# Mutations at the interface of a nanobody and a Galdieria LYR-domain protein

## The target surface

The nanobody covers a mostly helical surface of a Complex 1 LYR protein domain-containing protein from Galdieria, where aromatic and aliphatic side chains lie beside several charged ones. All structures and outcomes described here are computed predictions, and none comes from an assay.

Target sequence: MSVISSPGLRTFIRKSQVRQQYREFLRLVKLAPSSFRQELRDCIRSEFQKHSLETRDDHIAFLLAEGRKRLLDLEKYLKLTR

Starting nanobody: QVQLVESGGGSVQAGGSLRLSCAASGSTSSVLIYGWFRQAPGKEREGVAALLKVVNHKYYANSVKGRFTVSLDNAKNTVYLQMNSLKPEDTALYYCAATTKPNFDFLAPSAYDYWGQGTQVTVSA

Residues are numbered sequentially along each chain, without an antibody numbering scheme. The binder's CDR3 lies against target P33, F36 and the stretch from Y77 to T81. CDR2 reaches target E39, L40, C43, E47, D73, L74 and Y77, and CDR1 also touches Y77. Mutations are always in the binder. Each mutant is compared with the parent sequence, the best design up to that point.

## The CDR2 and CDR3 rings and their neighbors

Judged against the parent sequence, H57N confers diminished predicted binding. H57 in CDR2 packs against target E39 and C43, whereas the mutant cannot be placed with confidence. Asparagine is smaller and has no ring, so a loss of packing surface is a plausible cause.

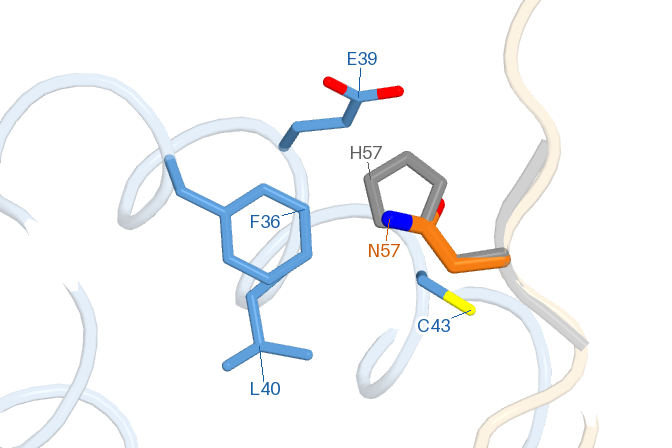
H57N beside target F36, E39, L40 and C43, with the old side chain in gray, the new one in orange and target residues in blue. Each close-up shows one of several predicted models, with close polar atoms joined by dashes; only those that persist from model to model count as bonds in the text.

F106N yields a binder that is expected to grip the target less firmly. F106 in CDR3 rests against target F36, a contact that a small polar amide would reproduce poorly. This explanation is tentative, because the mutant has no reliable pose.

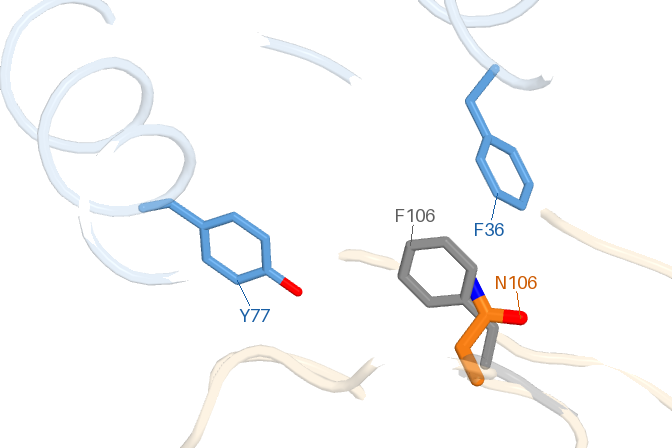
F106N, laid onto the parent's pose, with target F36 and Y77.

The modelled interaction between the target and the F104W mutant benefits. F104 in CDR3 sits among target P33, F36, Y77, L78 and T81. Tryptophan keeps these contacts, extends to A32 and L40, and forms a hydrogen bond to T81. Its larger ring system appears to cover this mostly nonpolar site more fully. F104W enters the parent sequence.

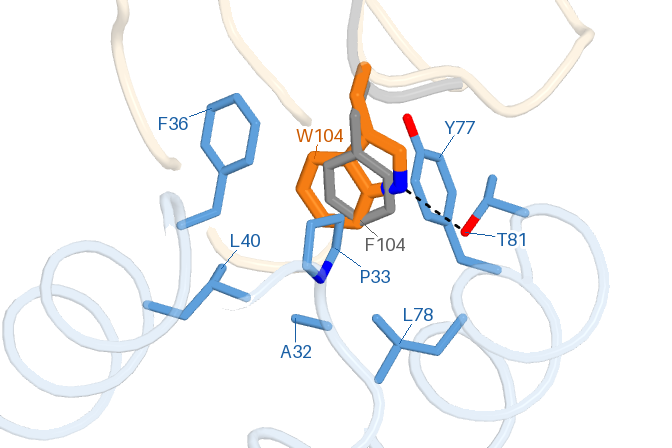
F104W among target A32, P33, F36, L40, Y77, L78 and T81.

At first pass, N103T seems binding-neutral in the prediction. This CDR3 residue hydrogen-bonds to target Y77 through the backbone, which threonine does as well as asparagine. The parent keeps N103.

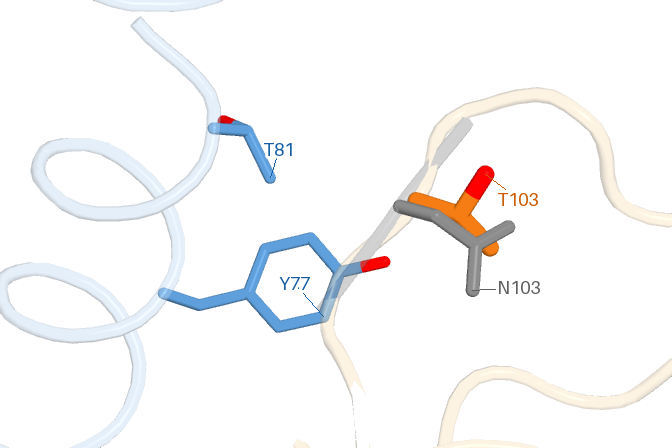
N103T near target Y77 and T81.

Put simply, W104L is predicted to make the binder stick much less tightly. The broad contact of W104, from target A32 to T81, gives way to an uncertain pose. Leucine is hydrophobic too, which suggests that the site also needs the size or flat shape of an aromatic ring.

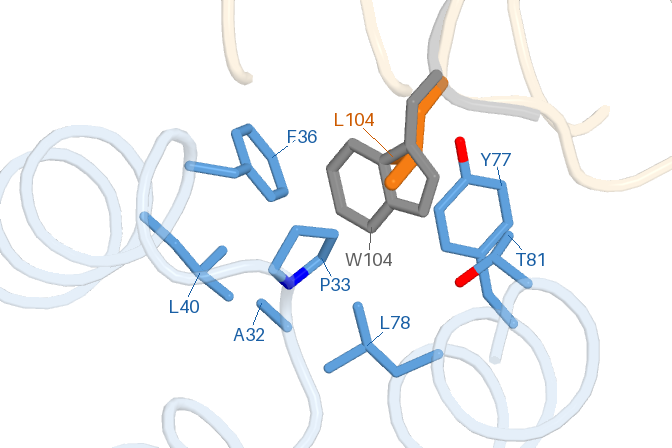
W104L among target A32, P33, F36, L40, Y77, L78 and T81.

H57F is likely a large improvement in predicted binding. Phenylalanine retains the histidine's contacts with target E39 and C43 and adds F36 and L40, although binder P102 loses touch with target T81. A nonpolar ring probably suits these hydrophobic neighbors better than the polar imidazole does. H57F joins F104W in the parent sequence.

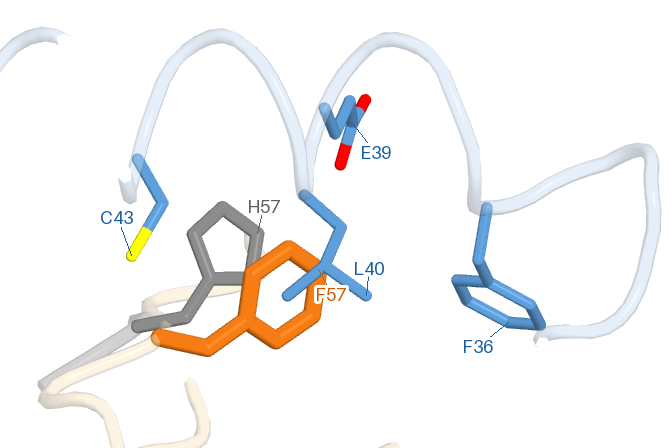
H57F beside target F36, E39, L40 and C43.

## Around target Y77 and along CDR2

Judged against this new parent, N103T confers essentially no change in computed binding. The backbone hydrogen bond to target Y77 again survives, and an added contact between binder V54 and target R70 brings no evident advantage. N103 stays.

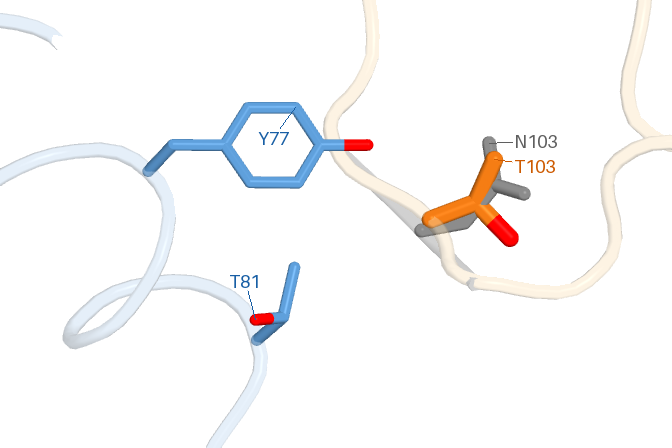
N103T in the F57 background, near target Y77 and T81.

L52K yields a binder that is modelled to grip the target far less firmly. L52 in CDR2 packs against target Y77, and lysine does the same while adding a hydrogen bond to it. Elsewhere, binder V54 gains target Y77 but loses a backbone hydrogen bond to R70. Binder F57 loses target F36, and P102 regains T81. The cost of moving a charged group out of water into a nonpolar contact may outweigh the new bond.

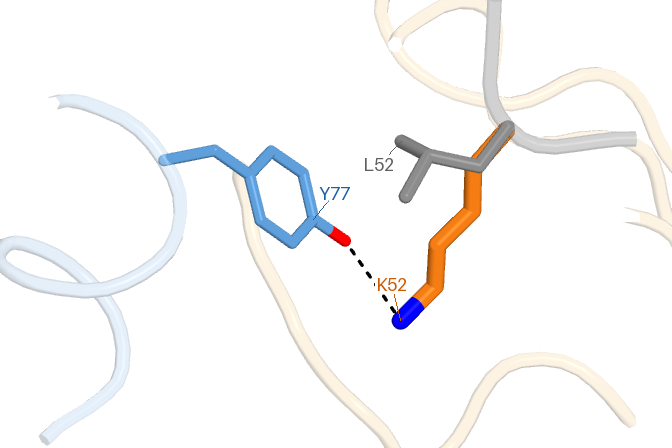
L52K against target Y77.

The predicted interaction between the target and the V55I+Y59N mutant benefits. Both mutations are in CDR2. Isoleucine packs against target L74 as valine does, with one more carbon to offer. Y59 lies against target F36 and E39, which N59 hardly reaches, and binder W104 recovers a contact with target L40 that the parent lacks. Neither mutation is tested alone, so the gain cannot be assigned to either. Both enter the parent sequence.

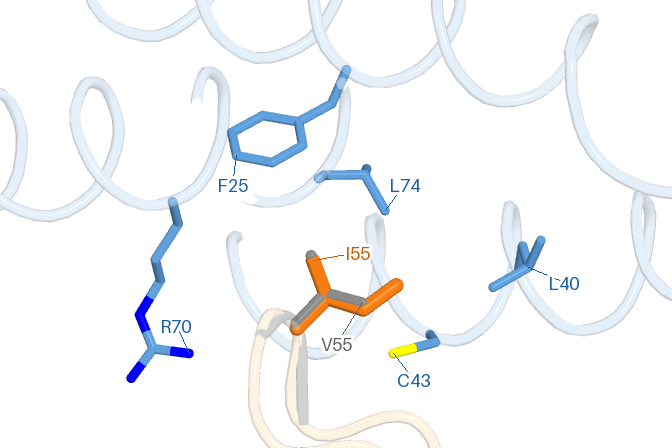
V55I, one of the paired mutations, with target F25, L40, C43, R70 and L74.

At first pass, L52N seems to hurt predicted binding severely. Like lysine, asparagine keeps the contact with target Y77 and adds a hydrogen bond. Binder V54 exchanges target L74 for Y77, and P102 picks up T81. Since a neutral amide also fares badly, the problem at position 52 is probably polarity or the loss of leucine's shape, and not charge alone.

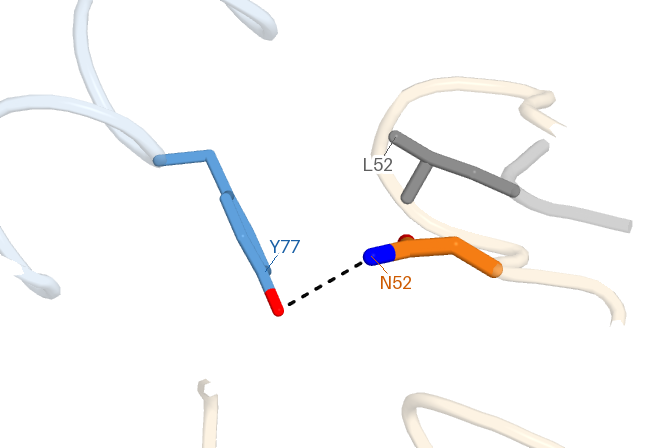
L52N against target Y77.

Put simply, N103W makes the binder stick less tightly in the model. The backbone hydrogen bond to target Y77 persists, and binder P102 gains target T81, so the contacts do not explain the decline. The bulky ring may be harder for the loop to accommodate than asparagine or threonine.

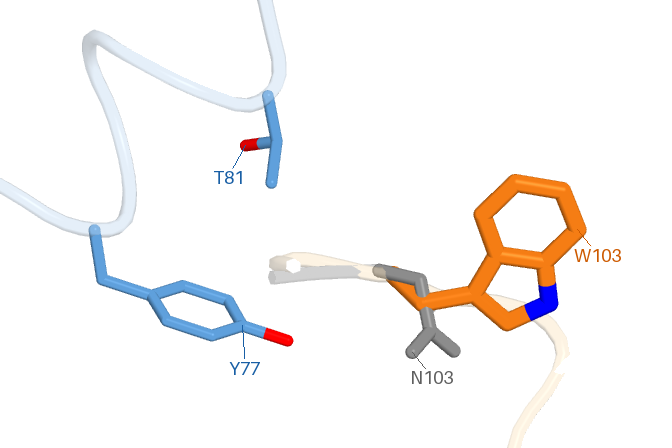
N103W near target Y77 and T81.

L32Y is likely a wash for predicted binding. Leucine and tyrosine at this CDR1 position both pack against target Y77, so the ring finds no new partner. A hydrogen bond appears between binder N59 and target E39 without a clear benefit, and L32 is retained.

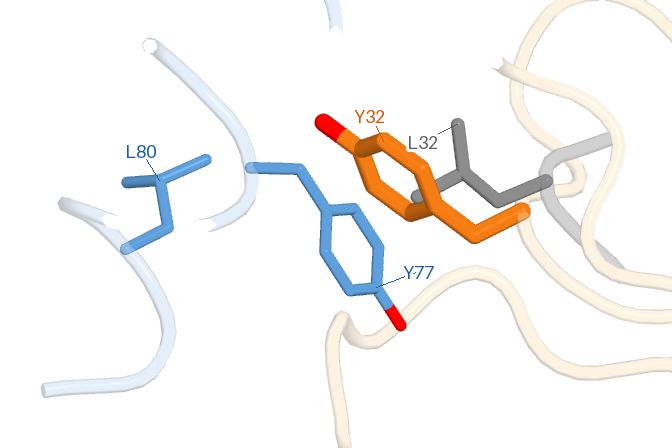
L32Y with target Y77 and L80.

## The target's F36 helix and adjoining contacts

Judged against the parent sequence, F57N confers greatly diminished predicted binding. Asparagine still touches target F36 and C43 and hydrogen-bonds to E39, but it gives up the phenylalanine's contact with L40. Binder W104 also loses target A32 and L40. New contacts from binder I55 to target C43 and from P102 to T81 do not compensate. As with H57N, a small polar group seems a poor substitute for a ring here.

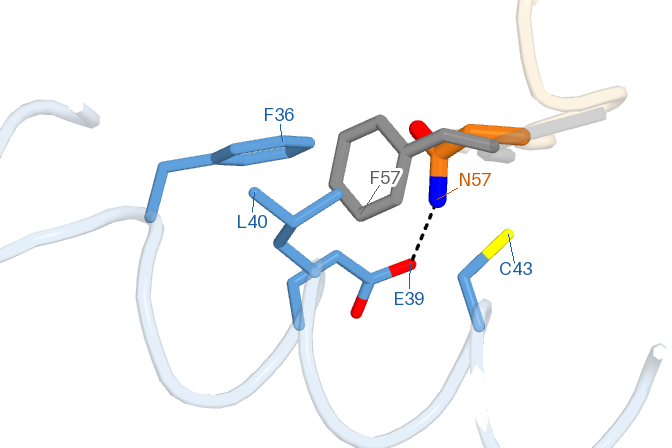
F57N beside target F36, E39, L40 and C43.

V54L yields a binder that is expected to grip the target about as firmly as the parent. Both residues pack against target D73 and L74 and make a backbone hydrogen bond to R70, so the longer side chain reaches nothing new. Binder N59 again gains a hydrogen bond to target E39. The parent keeps V54.

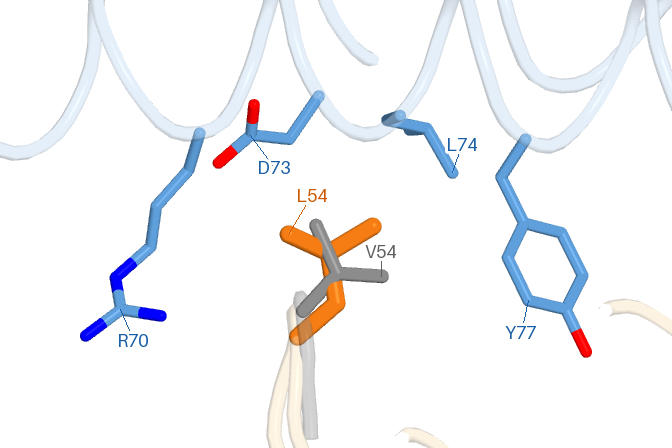
V54L with target R70, D73, L74 and Y77.

The computed interaction between the target and the F57W mutant suffers. Tryptophan keeps the contacts with target F36, E39, L40 and C43 and adds a hydrogen bond to E39, while binder I55 gains C43. However, binder W104 loses target L40 and Y77. Positions 57 and 104 share F36 and L40 as partners, so the larger ring may crowd W104 out of its best placement.

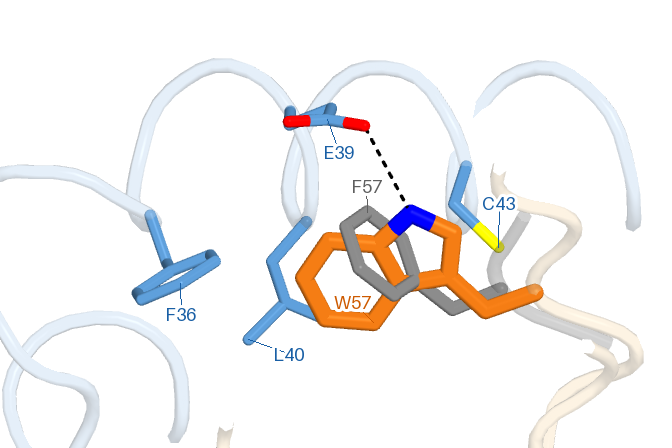
F57W beside target F36, E39, L40 and C43.

At first pass, the reversion W104F seems binding-neutral in the model. Phenylalanine loses the hydrogen bond to target T81 but keeps all of the tryptophan's packing partners, and binder I55 gains target C43. These partners include A32 and L40, which F104 does not reach in the starting design. The earlier advantage of tryptophan therefore appears to depend on the surrounding sequence. W104 remains in the parent.

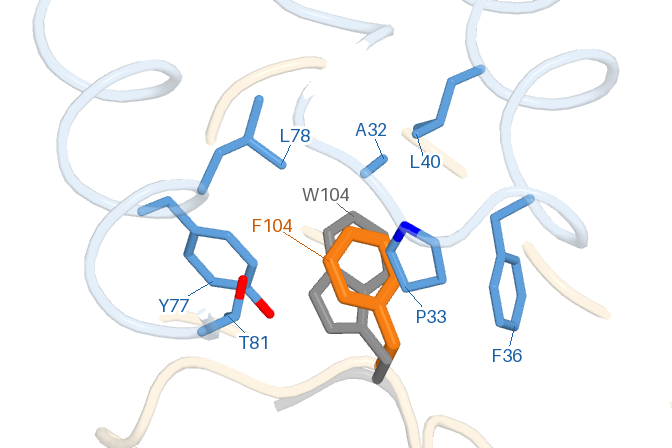
W104F among target A32, P33, F36, L40, Y77, L78 and T81.

Put simply, N56D is predicted to leave the binder sticking about as tightly as before. N56 in CDR2 packs against target E47 and hydrogen-bonds to it, whereas aspartate leaves E47 and only grazes C43. Repulsion between the carboxylates could account for the shift, and the unchanged outcome suggests that the lost bond contributes little. N56 is retained.

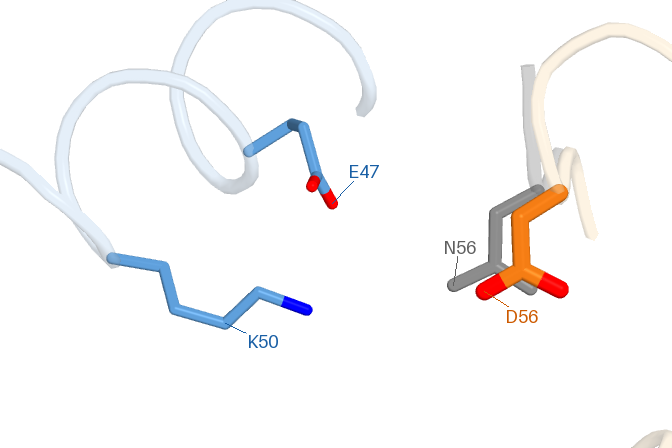
N56D near target E47 and K50.

## The assembled interface

The best design overall carries V55I+H57F+Y59N+F104W. Its predicted binding is far better than that of the starting nanobody, and its interface is modelled with confidence.

Final nanobody: QVQLVESGGGSVQAGGSLRLSCAASGSTSSVLIYGWFRQAPGKEREGVAALLKVINFKNYANSVKGRFTVSLDNAKNTVYLQMNSLKPEDTALYYCAATTKPNWDFLAPSAYDYWGQGTQVTVSA

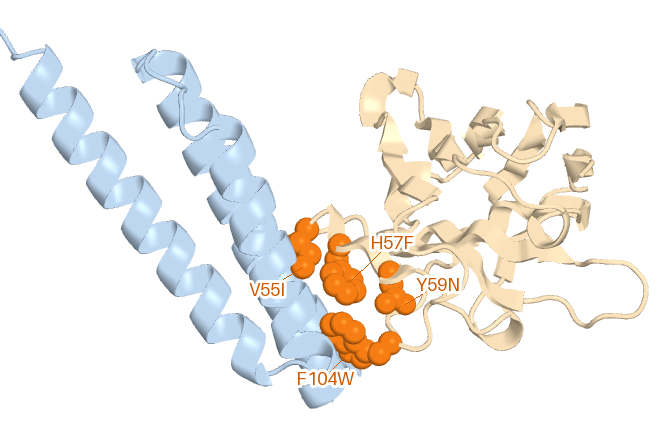
The whole final complex, with the target in pale blue, the binder in pale orange and the side chains that differ from the start as orange spheres.

The predictions favor aromatic side chains on the hydrophobic surface around target F36 and L40. At binder position 57, phenylalanine does best, ahead of histidine, asparagine and the bulkier tryptophan. Position 104 takes tryptophan or, in the improved background, phenylalanine, bridging target P33 and F36 to Y77, L78 and T81. Phenylalanine is also preferred to asparagine at position 106, and leucine is favored at position 52 against target Y77. I55 and N59 are supported only as a pair.

Other binder positions are more tolerant, accepting leucine or tyrosine at 32, valine or leucine at 54, asparagine or aspartate at 56, and asparagine or threonine at 103. The predictions argue against leucine at 104, tryptophan at 57 or 103, and polar replacements at 52, 57 and 106. On this surface, an added hydrogen bond is not expected to make up for the loss of well-fitted nonpolar packing.